The target was the FtsK gamma domain-containing protein from Actinomycetes.

Target sequence: MPDLITDDPDLNLAIRLVAEAQLGSPSFLARRMKIPFAAGVHFLDEMERRGIVGPADGSRARDVYVQVCAQCGRVGRRGFKTYPPGDFGGPALTVCASNTACRKRWPKRPDDEAGS

Starting nanobody, numbered sequentially along the chain: QVQLQESGGGLVQAGGSLRLSCAASGNTFSINLMGWYRQAPGKEREFVASILRFGTTNYADSVKGRFTISRDNAKNTVYLQMNSLKPEDTAVYYCAVGLLPRSPGDRPKTYWGQGTQVTVSS

Backbone model:
């Protein structure tokens, strides 16, 4: 499935924070990224233009239309599954539905990099 | 395999603070969820706090507002800042990490630390 990541690293971070928390809030972004509230609004407006979040609705958080893979970090509208927490007891995890595609985005292990 | 190293436990008076740390080493890329559990004598192990890869947190109701979980992905380390400690917080605290399976048929694995004692005197 396609990854909705951009060339802007700061926007990519904002997208992943919003997608993981499912919280399209300028104050949330401001706290998490340590940026001014207005910069948080700017990131959400940019996400709206890209179809990642819904429009501003007063002080309410905007709808979030994407998910992020807990494993590889891919952002997308579909192609995800949930793992139950198992014995861990935490929240369910959202990950890529395709394990093969997901693994291609994993960073190489130190052994893999050292062996070249 | 993943190895966990906990630190920061000890004895503290009620109202005090402690900061627990847990560093993960080994095949750490597959760690997607980090958290803390605790077990008091004669009680079942209970969830305290968890944190997702990008920082989304969950807390047990009994610790909300007093405990803060955080993680440093570059160091593969999770922290638990414990403020306003009460005697009821006395327990062995376990670091836990969740790993997603490499194979479709495998279940998610949880790795546990050996625990660090926290004792809160009245």

All structures and outcomes described here were computed predictions, and none was measured.

The L52D mutant, in CDR2, was predicted to come out behind the starting design. Leu52 had rested against the target's Glu20 and Pro91, whereas aspartate put a second negative charge beside Glu20. The binder shifted, and its Arg53 and Phe54 lost their backbone hydrogen bonds to that glutamate. Charge repulsion probably disturbed the loop, outweighing a few new contacts elsewhere. Leucine was kept.

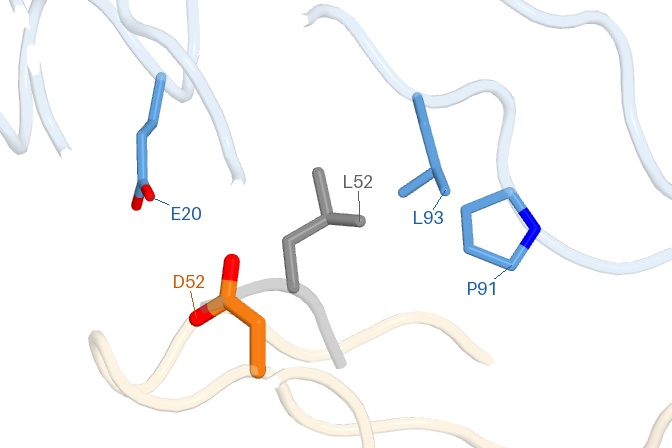
L52D with the old side chain in gray, the new one in orange, and target Glu20, Pro91 and Leu93 in blue. Throughout, dashed lines are the polar contacts of just the one model drawn; the text goes by what most predictions agree on, which may be fewer bonds.

Modelled binding remained comparable after P108M, in CDR3. Pro108 had lain against the target's Tyr83. Methionine reached target Pro85, Phe88 and Leu93 instead, while its backbone and that of binder Asp106 hydrogen-bonded to Tyr83. The extra contacts brought no clear benefit, perhaps because a flexible side chain costs more to hold in place than proline does. The mutation was not carried forward.

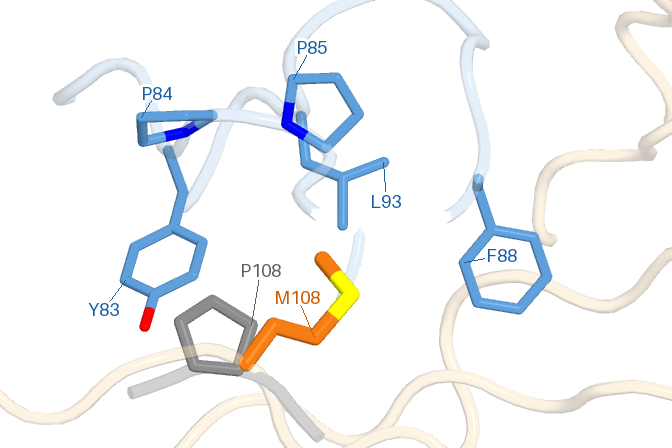
P108M beside target Tyr83, Pro85, Phe88 and Leu93.

The F54K substitution in CDR2 greatly reduced predicted affinity. Phe54 had sat among the target's Arg16, Glu20, Val68 and Gly73, with backbone hydrogen bonds to Glu20 and Arg32. The lysine mutant could not be placed reliably on the target, so its contacts were unknown. A plausible reading was that this site needed nonpolar bulk and accommodated a charged tip poorly. Phenylalanine stayed.

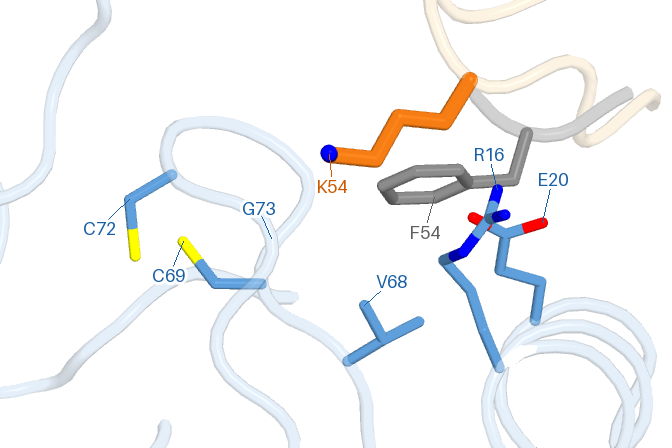
F54K among target residues including Arg16, Glu20, Val68 and Gly73.

According to the model, S103K in CDR3 likely had no effect on binding. Neither serine nor lysine made a lasting contact with the target, consistent with a position facing solvent in this design. Binder Leu33 picked up target Leu93, and binder Arg102 formed a salt bridge with target Asp112, without an overall gain. The starting design remained the best design so far.

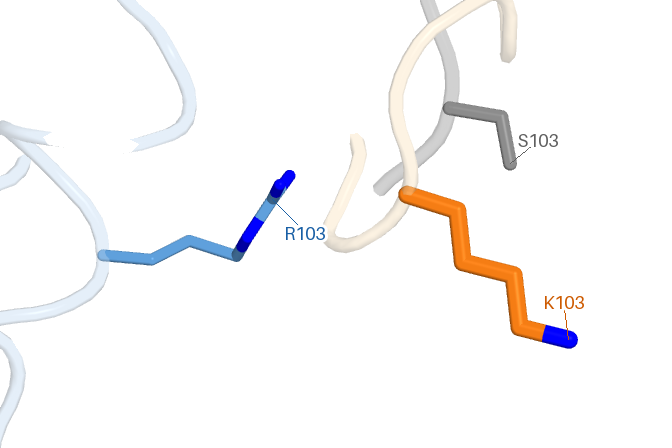
S103K on the binder, shown with the target's Arg103.

If tested, the CDR2 mutant T56K would be expected to fall behind the starting design. Thr56 had hydrogen-bonded to the target's Glu20 through both its backbone and its hydroxyl. Lysine kept the backbone bond and lay against target Glu20 and Ala21, but formed no salt bridge to replace the hydroxyl's bond. Binder Leu33 also lost contact with target Pro91. A short, well-placed donor seemed to suit this glutamate better than an opposite charge on a long chain, and threonine was retained.

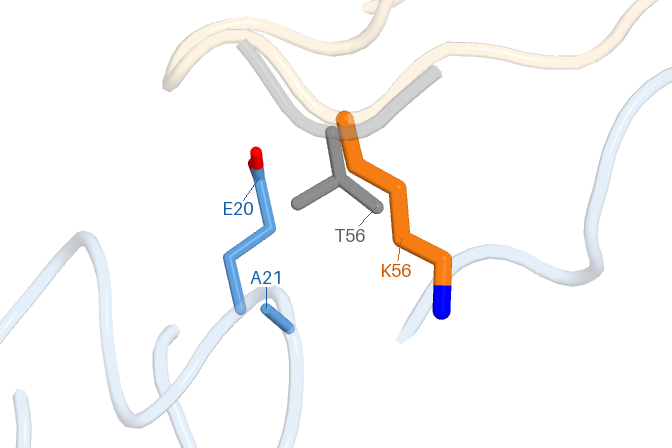
T56K next to target Glu20 and Ala21.

Computed binding stayed about the same after F54L. Leucine preserved the backbone hydrogen bonds to the target's Glu20 and Arg32 and leaned on helical residues Arg16, Leu17 and Glu20, giving up Val68 and Gly73. The binder moved: its Arg53 lost a backbone bond to target Glu20, while its Phe47 met target Phe88 and Pro91. Together with the lysine result, this suggested that hydrophobicity mattered more here than an aromatic ring. The mutation was not adopted.

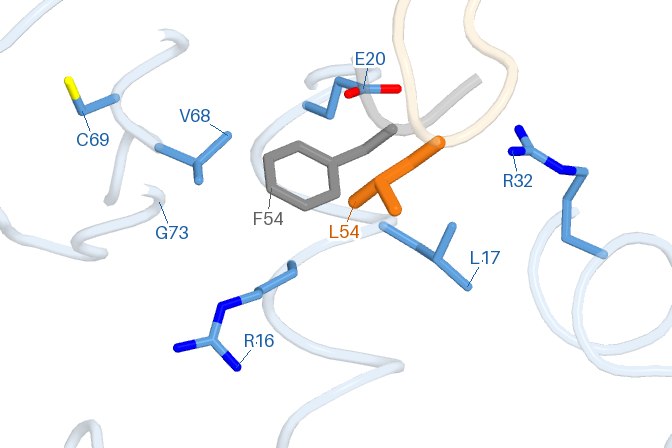
F54L with target residues including Arg16, Leu17, Glu20 and Arg32.

The L33G substitution in CDR1 lowered predicted affinity. Leu33 had touched Phe88 and Pro91 in a loop of the target, and glycine, having no side chain, held neither. Binder Leu100 also parted from target Val95. A new hydrogen bond between binder Thr57 and target Arg32 apparently could not make up for the lost nonpolar contact, so Leu33 stayed.

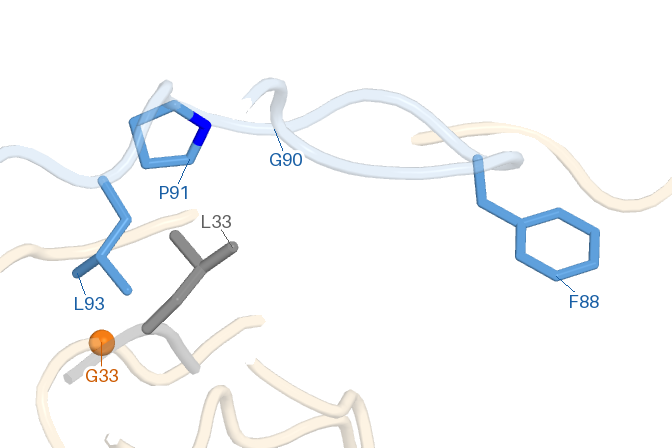
L33G facing target Phe88, Gly90, Pro91 and Leu93.

By the model's account, R102P in CDR3 likely enhanced binding by a large margin. Arg102 had only grazed the target's Arg103 and Trp106, and proline made no persistent contact at all. The new contacts lay elsewhere: framework Phe47 formed a backbone-to-backbone hydrogen bond with target Phe88, and both Phe47 and binder Ser50 settled against target Pro91, although binder Leu100 left target Val95. Proline may have stiffened CDR3 in a useful shape, and removing a positive charge near target Arg103 may also have helped. This mutant became the best design so far, and R102P was carried forward.

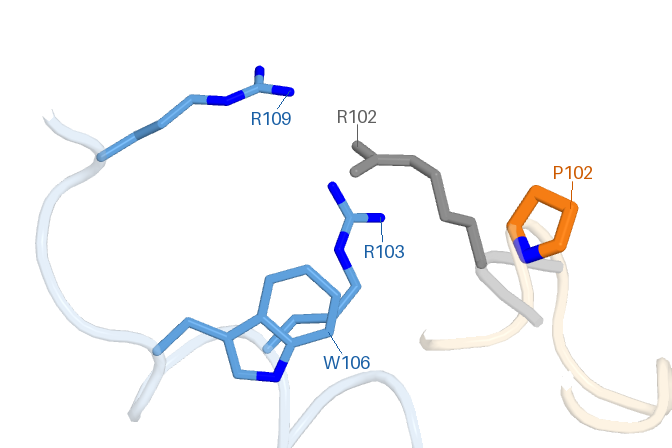
R102P shown with target Arg103, Trp106 and Arg109.

Adding L52G was predicted to leave the binder behind the R102P design. There, Leu52 had pressed against the target's Glu20, which glycine hardly reached. Binder Arg53 gained contact with target Gln71, but binder Phe54 lost its backbone hydrogen bond to target Arg32. Removing the side chain probably left CDR2 looser and less well supported. The mutation was dropped.

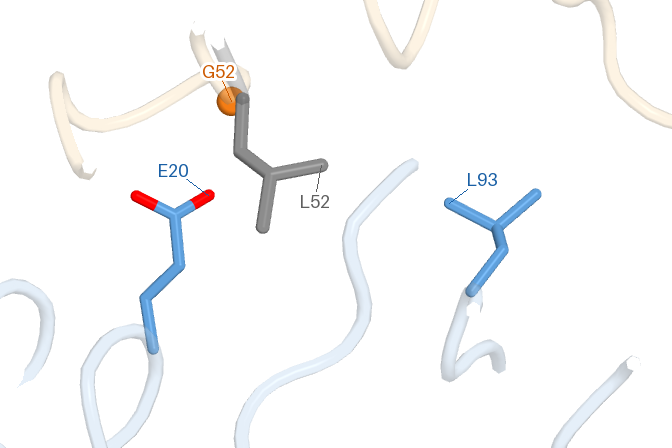
L52G near target Glu20 and Leu93.

Modelled binding deteriorated after L52P, at the same position. Proline gave up leucine's contact with target Glu20 and only brushed Ala70. As the binder repositioned, its Asn32 came away from target Ala70, and its Leu33 exchanged target Pro91 for Phe88 and Leu93. With aspartate, glycine and proline all faring worse, the position appeared to favor leucine's nonpolar bulk on an ordinary backbone, and Leu52 was again kept.

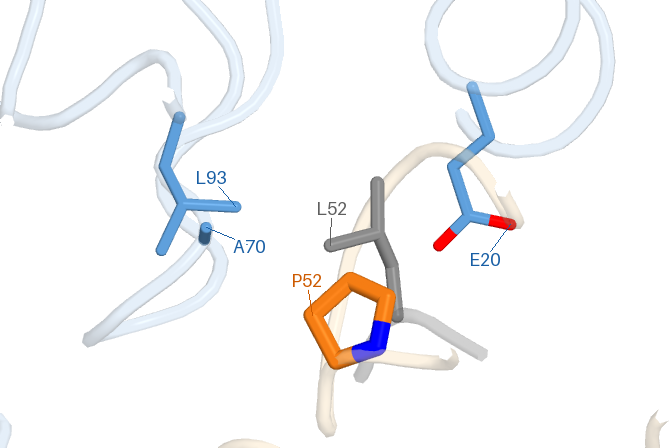
L52P alongside target Glu20, Ala70 and Leu93.

The S103Y substitution reduced computed affinity relative to the R102P design. Binder Ser103 had been at the edge of contact with target Asn99, and tyrosine was similarly marginal against target Arg103. The binder shifted, however, and despite some new contacts its framework residues Arg45 and Phe47 lost their interactions with target Phe88. Lysine had been tolerated here before R102P, so size alone was a doubtful explanation, and the local contacts offered no other. Serine was retained.

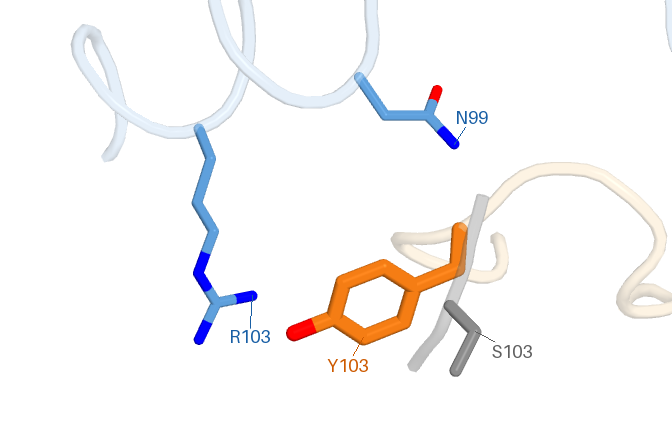
S103Y on the binder, with the target's Asn99 and Arg103.

The model indicated that S50W in CDR2 likely diminished binding. Ser50 had fitted against the target's Pro91, and tryptophan covered Gly90 as well. The binder sat differently as a result, gaining some contacts but losing those from its Leu33 to target Pro91, its Tyr37 to target Gly89 and its Arg45 to target Phe88. The large ring may have crowded a target loop that already lay close to the binder. The mutant was set aside.

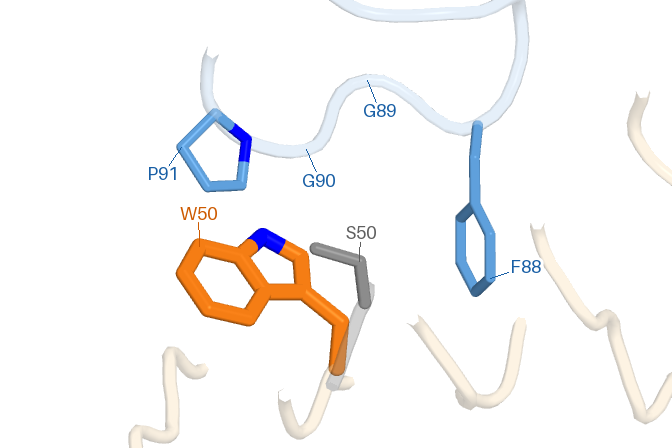
S50W against the target loop of Phe88, Gly89, Gly90 and Pro91.

If tested, the CDR3 mutant P104D would be expected to come out ahead of the best design so far. Pro104 had scarcely reached the target's Asn99. Aspartate nestled against target Ser98 and Asn99 and hydrogen-bonded to the Asn99 backbone. That residue lay at the start of a helix, where exposed backbone NH groups often welcome a carboxylate, which could explain the gain. The binder carrying R102P and P104D became the best design so far.

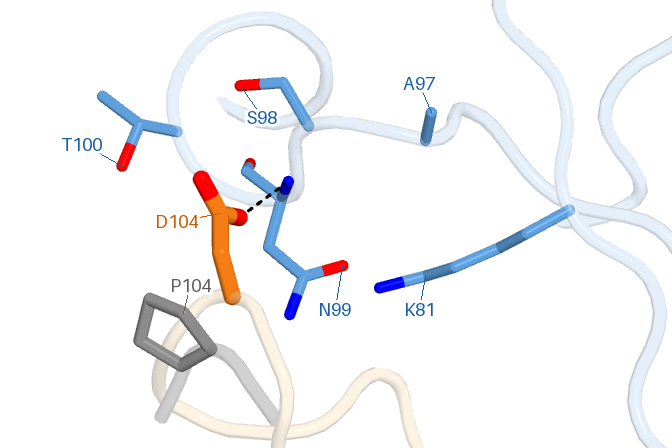
P104D with target Lys81, Ala97, Ser98, Asn99 and Thr100.

Predicted binding weakened when D106N, also in CDR3, was added to that design. Aspartate and asparagine made the same backbone hydrogen bond to the target's Tyr83, but binder Asp104 lost its contact with target Ser98. The negative charge might have been useful near target Lys81, though no salt bridge was seen and the contacts explained little. Asp106 was kept.

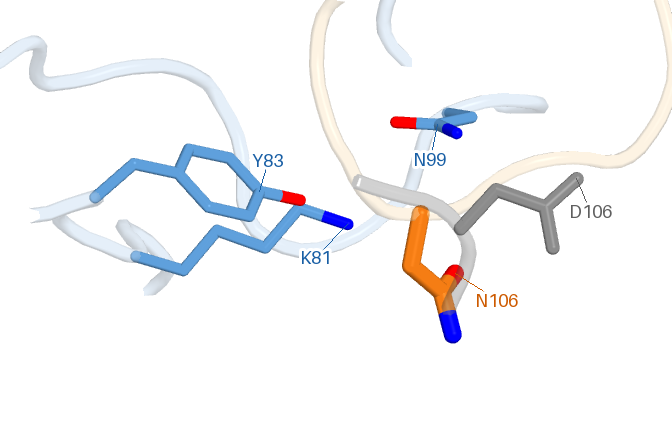
D106N near target Lys81, Tyr83 and Asn99.

The G55L substitution in CDR2 sharply reduced modelled affinity. Leucine kept glycine's backbone hydrogen bond to the target's Glu20 and added one to Arg32, but its side chain found nothing to rest on. Binder Phe54 lost its own bond to Arg32, and farther away, binder Asn32 and Pro101 lost their links to target Leu93 and Asn99, respectively. Glycine can adopt backbone angles that strain other residues, and this turn probably depended on that freedom. The mutation was rejected.

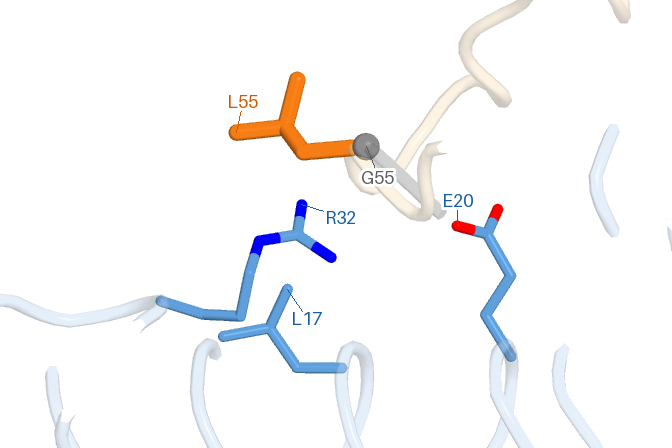
G55L beside target Leu17, Glu20 and Arg32.

Going by the model, L99A in CDR3 likely weakened binding. Leu99 had no stable contact with the target, and alanine only skimmed target Gln71. The losses fell on neighboring binder residues: Leu100 and Pro101 let go of target Asn99, and Asp104 of target Ser98. Leu99 therefore seemed to brace CDR3 from within the binder, and it was left in place.

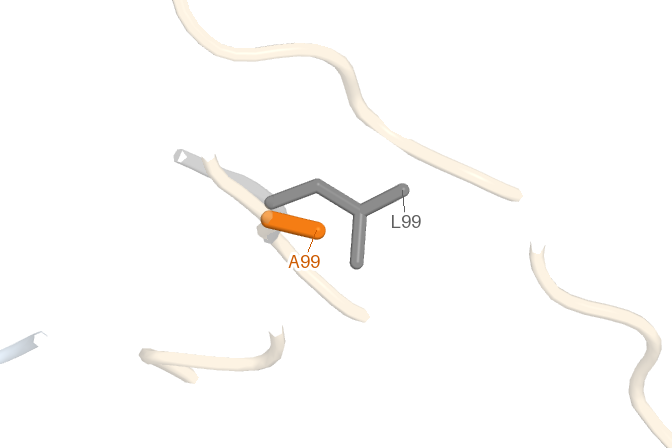
L99A in the binder, with no target residue close enough to be drawn.

The CDR2 mutant R53E was predicted to fall far behind the best design so far. Arg53 had stretched along the target's Ala70 and Gln71 and hydrogen-bonded to the backbone of both. Glutamate retained only the bond from its own backbone to target Glu20. Binder Phe29 and Asn32 also lost their hydrogen bonds to target Gln71, although Asn32 gained one to Ala70. A carboxylate cannot donate to backbone carbonyls as arginine does, and its charge was probably unwelcome near Glu20. Arginine stayed.

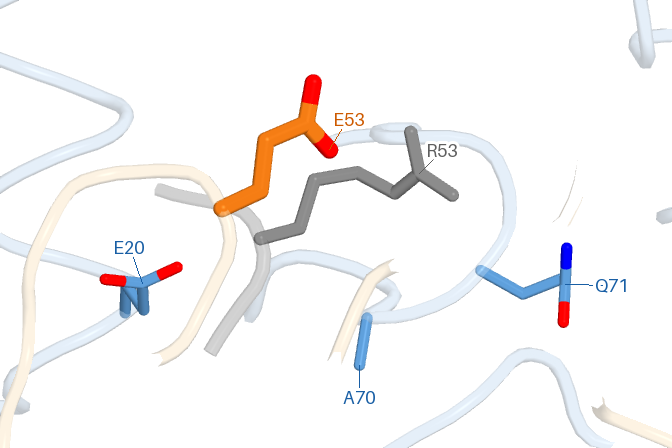
R53E with target Glu20, Ala70 and Gln71.

The best design overall carried R102P and P104D. It was predicted to bind far better than the starting nanobody, and its interface was modelled with confidence.

Final sequence: QVQLQESGGGLVQAGGSLRLSCAASGNTFSINLMGWYRQAPGKEREFVASILRFGTTNYADSVKGRFTISRDNAKNTVYLQMNSLKPEDTAVYYCAVGLLPPSDGDRPKTYWGQGTQVTVSS

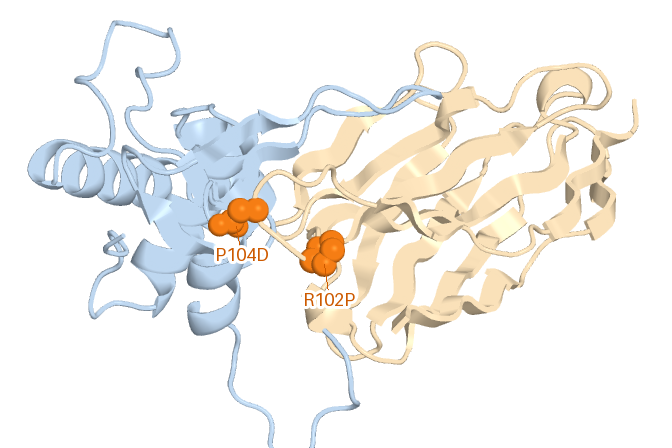
The whole final complex, with the target in pale blue, the binder in pale orange and the R102P and P104D side chains as orange spheres.

The predictions favored a binder that held the target's Glu20 with the CDR2 backbone from Arg53 to Thr56. That loop did best with leucine at 52, arginine at 53 to reach the backbone of target Ala70 and Gln71, a hydrophobic residue at 54 (phenylalanine and leucine were comparable), glycine at 55 and threonine's hydroxyl at 56. The target's loop from Phe88 to Pro91 was best met by nonpolar Leu33 and small Ser50 on the binder, alongside framework Tyr37, Arg45, Phe47 and Trp112, which were not varied.

In CDR3, the predictions favored proline at 102, probably for loop shape, and aspartate at 104 to engage target Ser98 and Asn99, with binder Leu99 and Asp106 left intact. They argued against acidic residues at binder positions 52 and 53, glycine or proline at 52, lysine at 54 or 56, bulk at 50 or 55, tyrosine at 103, and trimming the leucines at 33 or 99.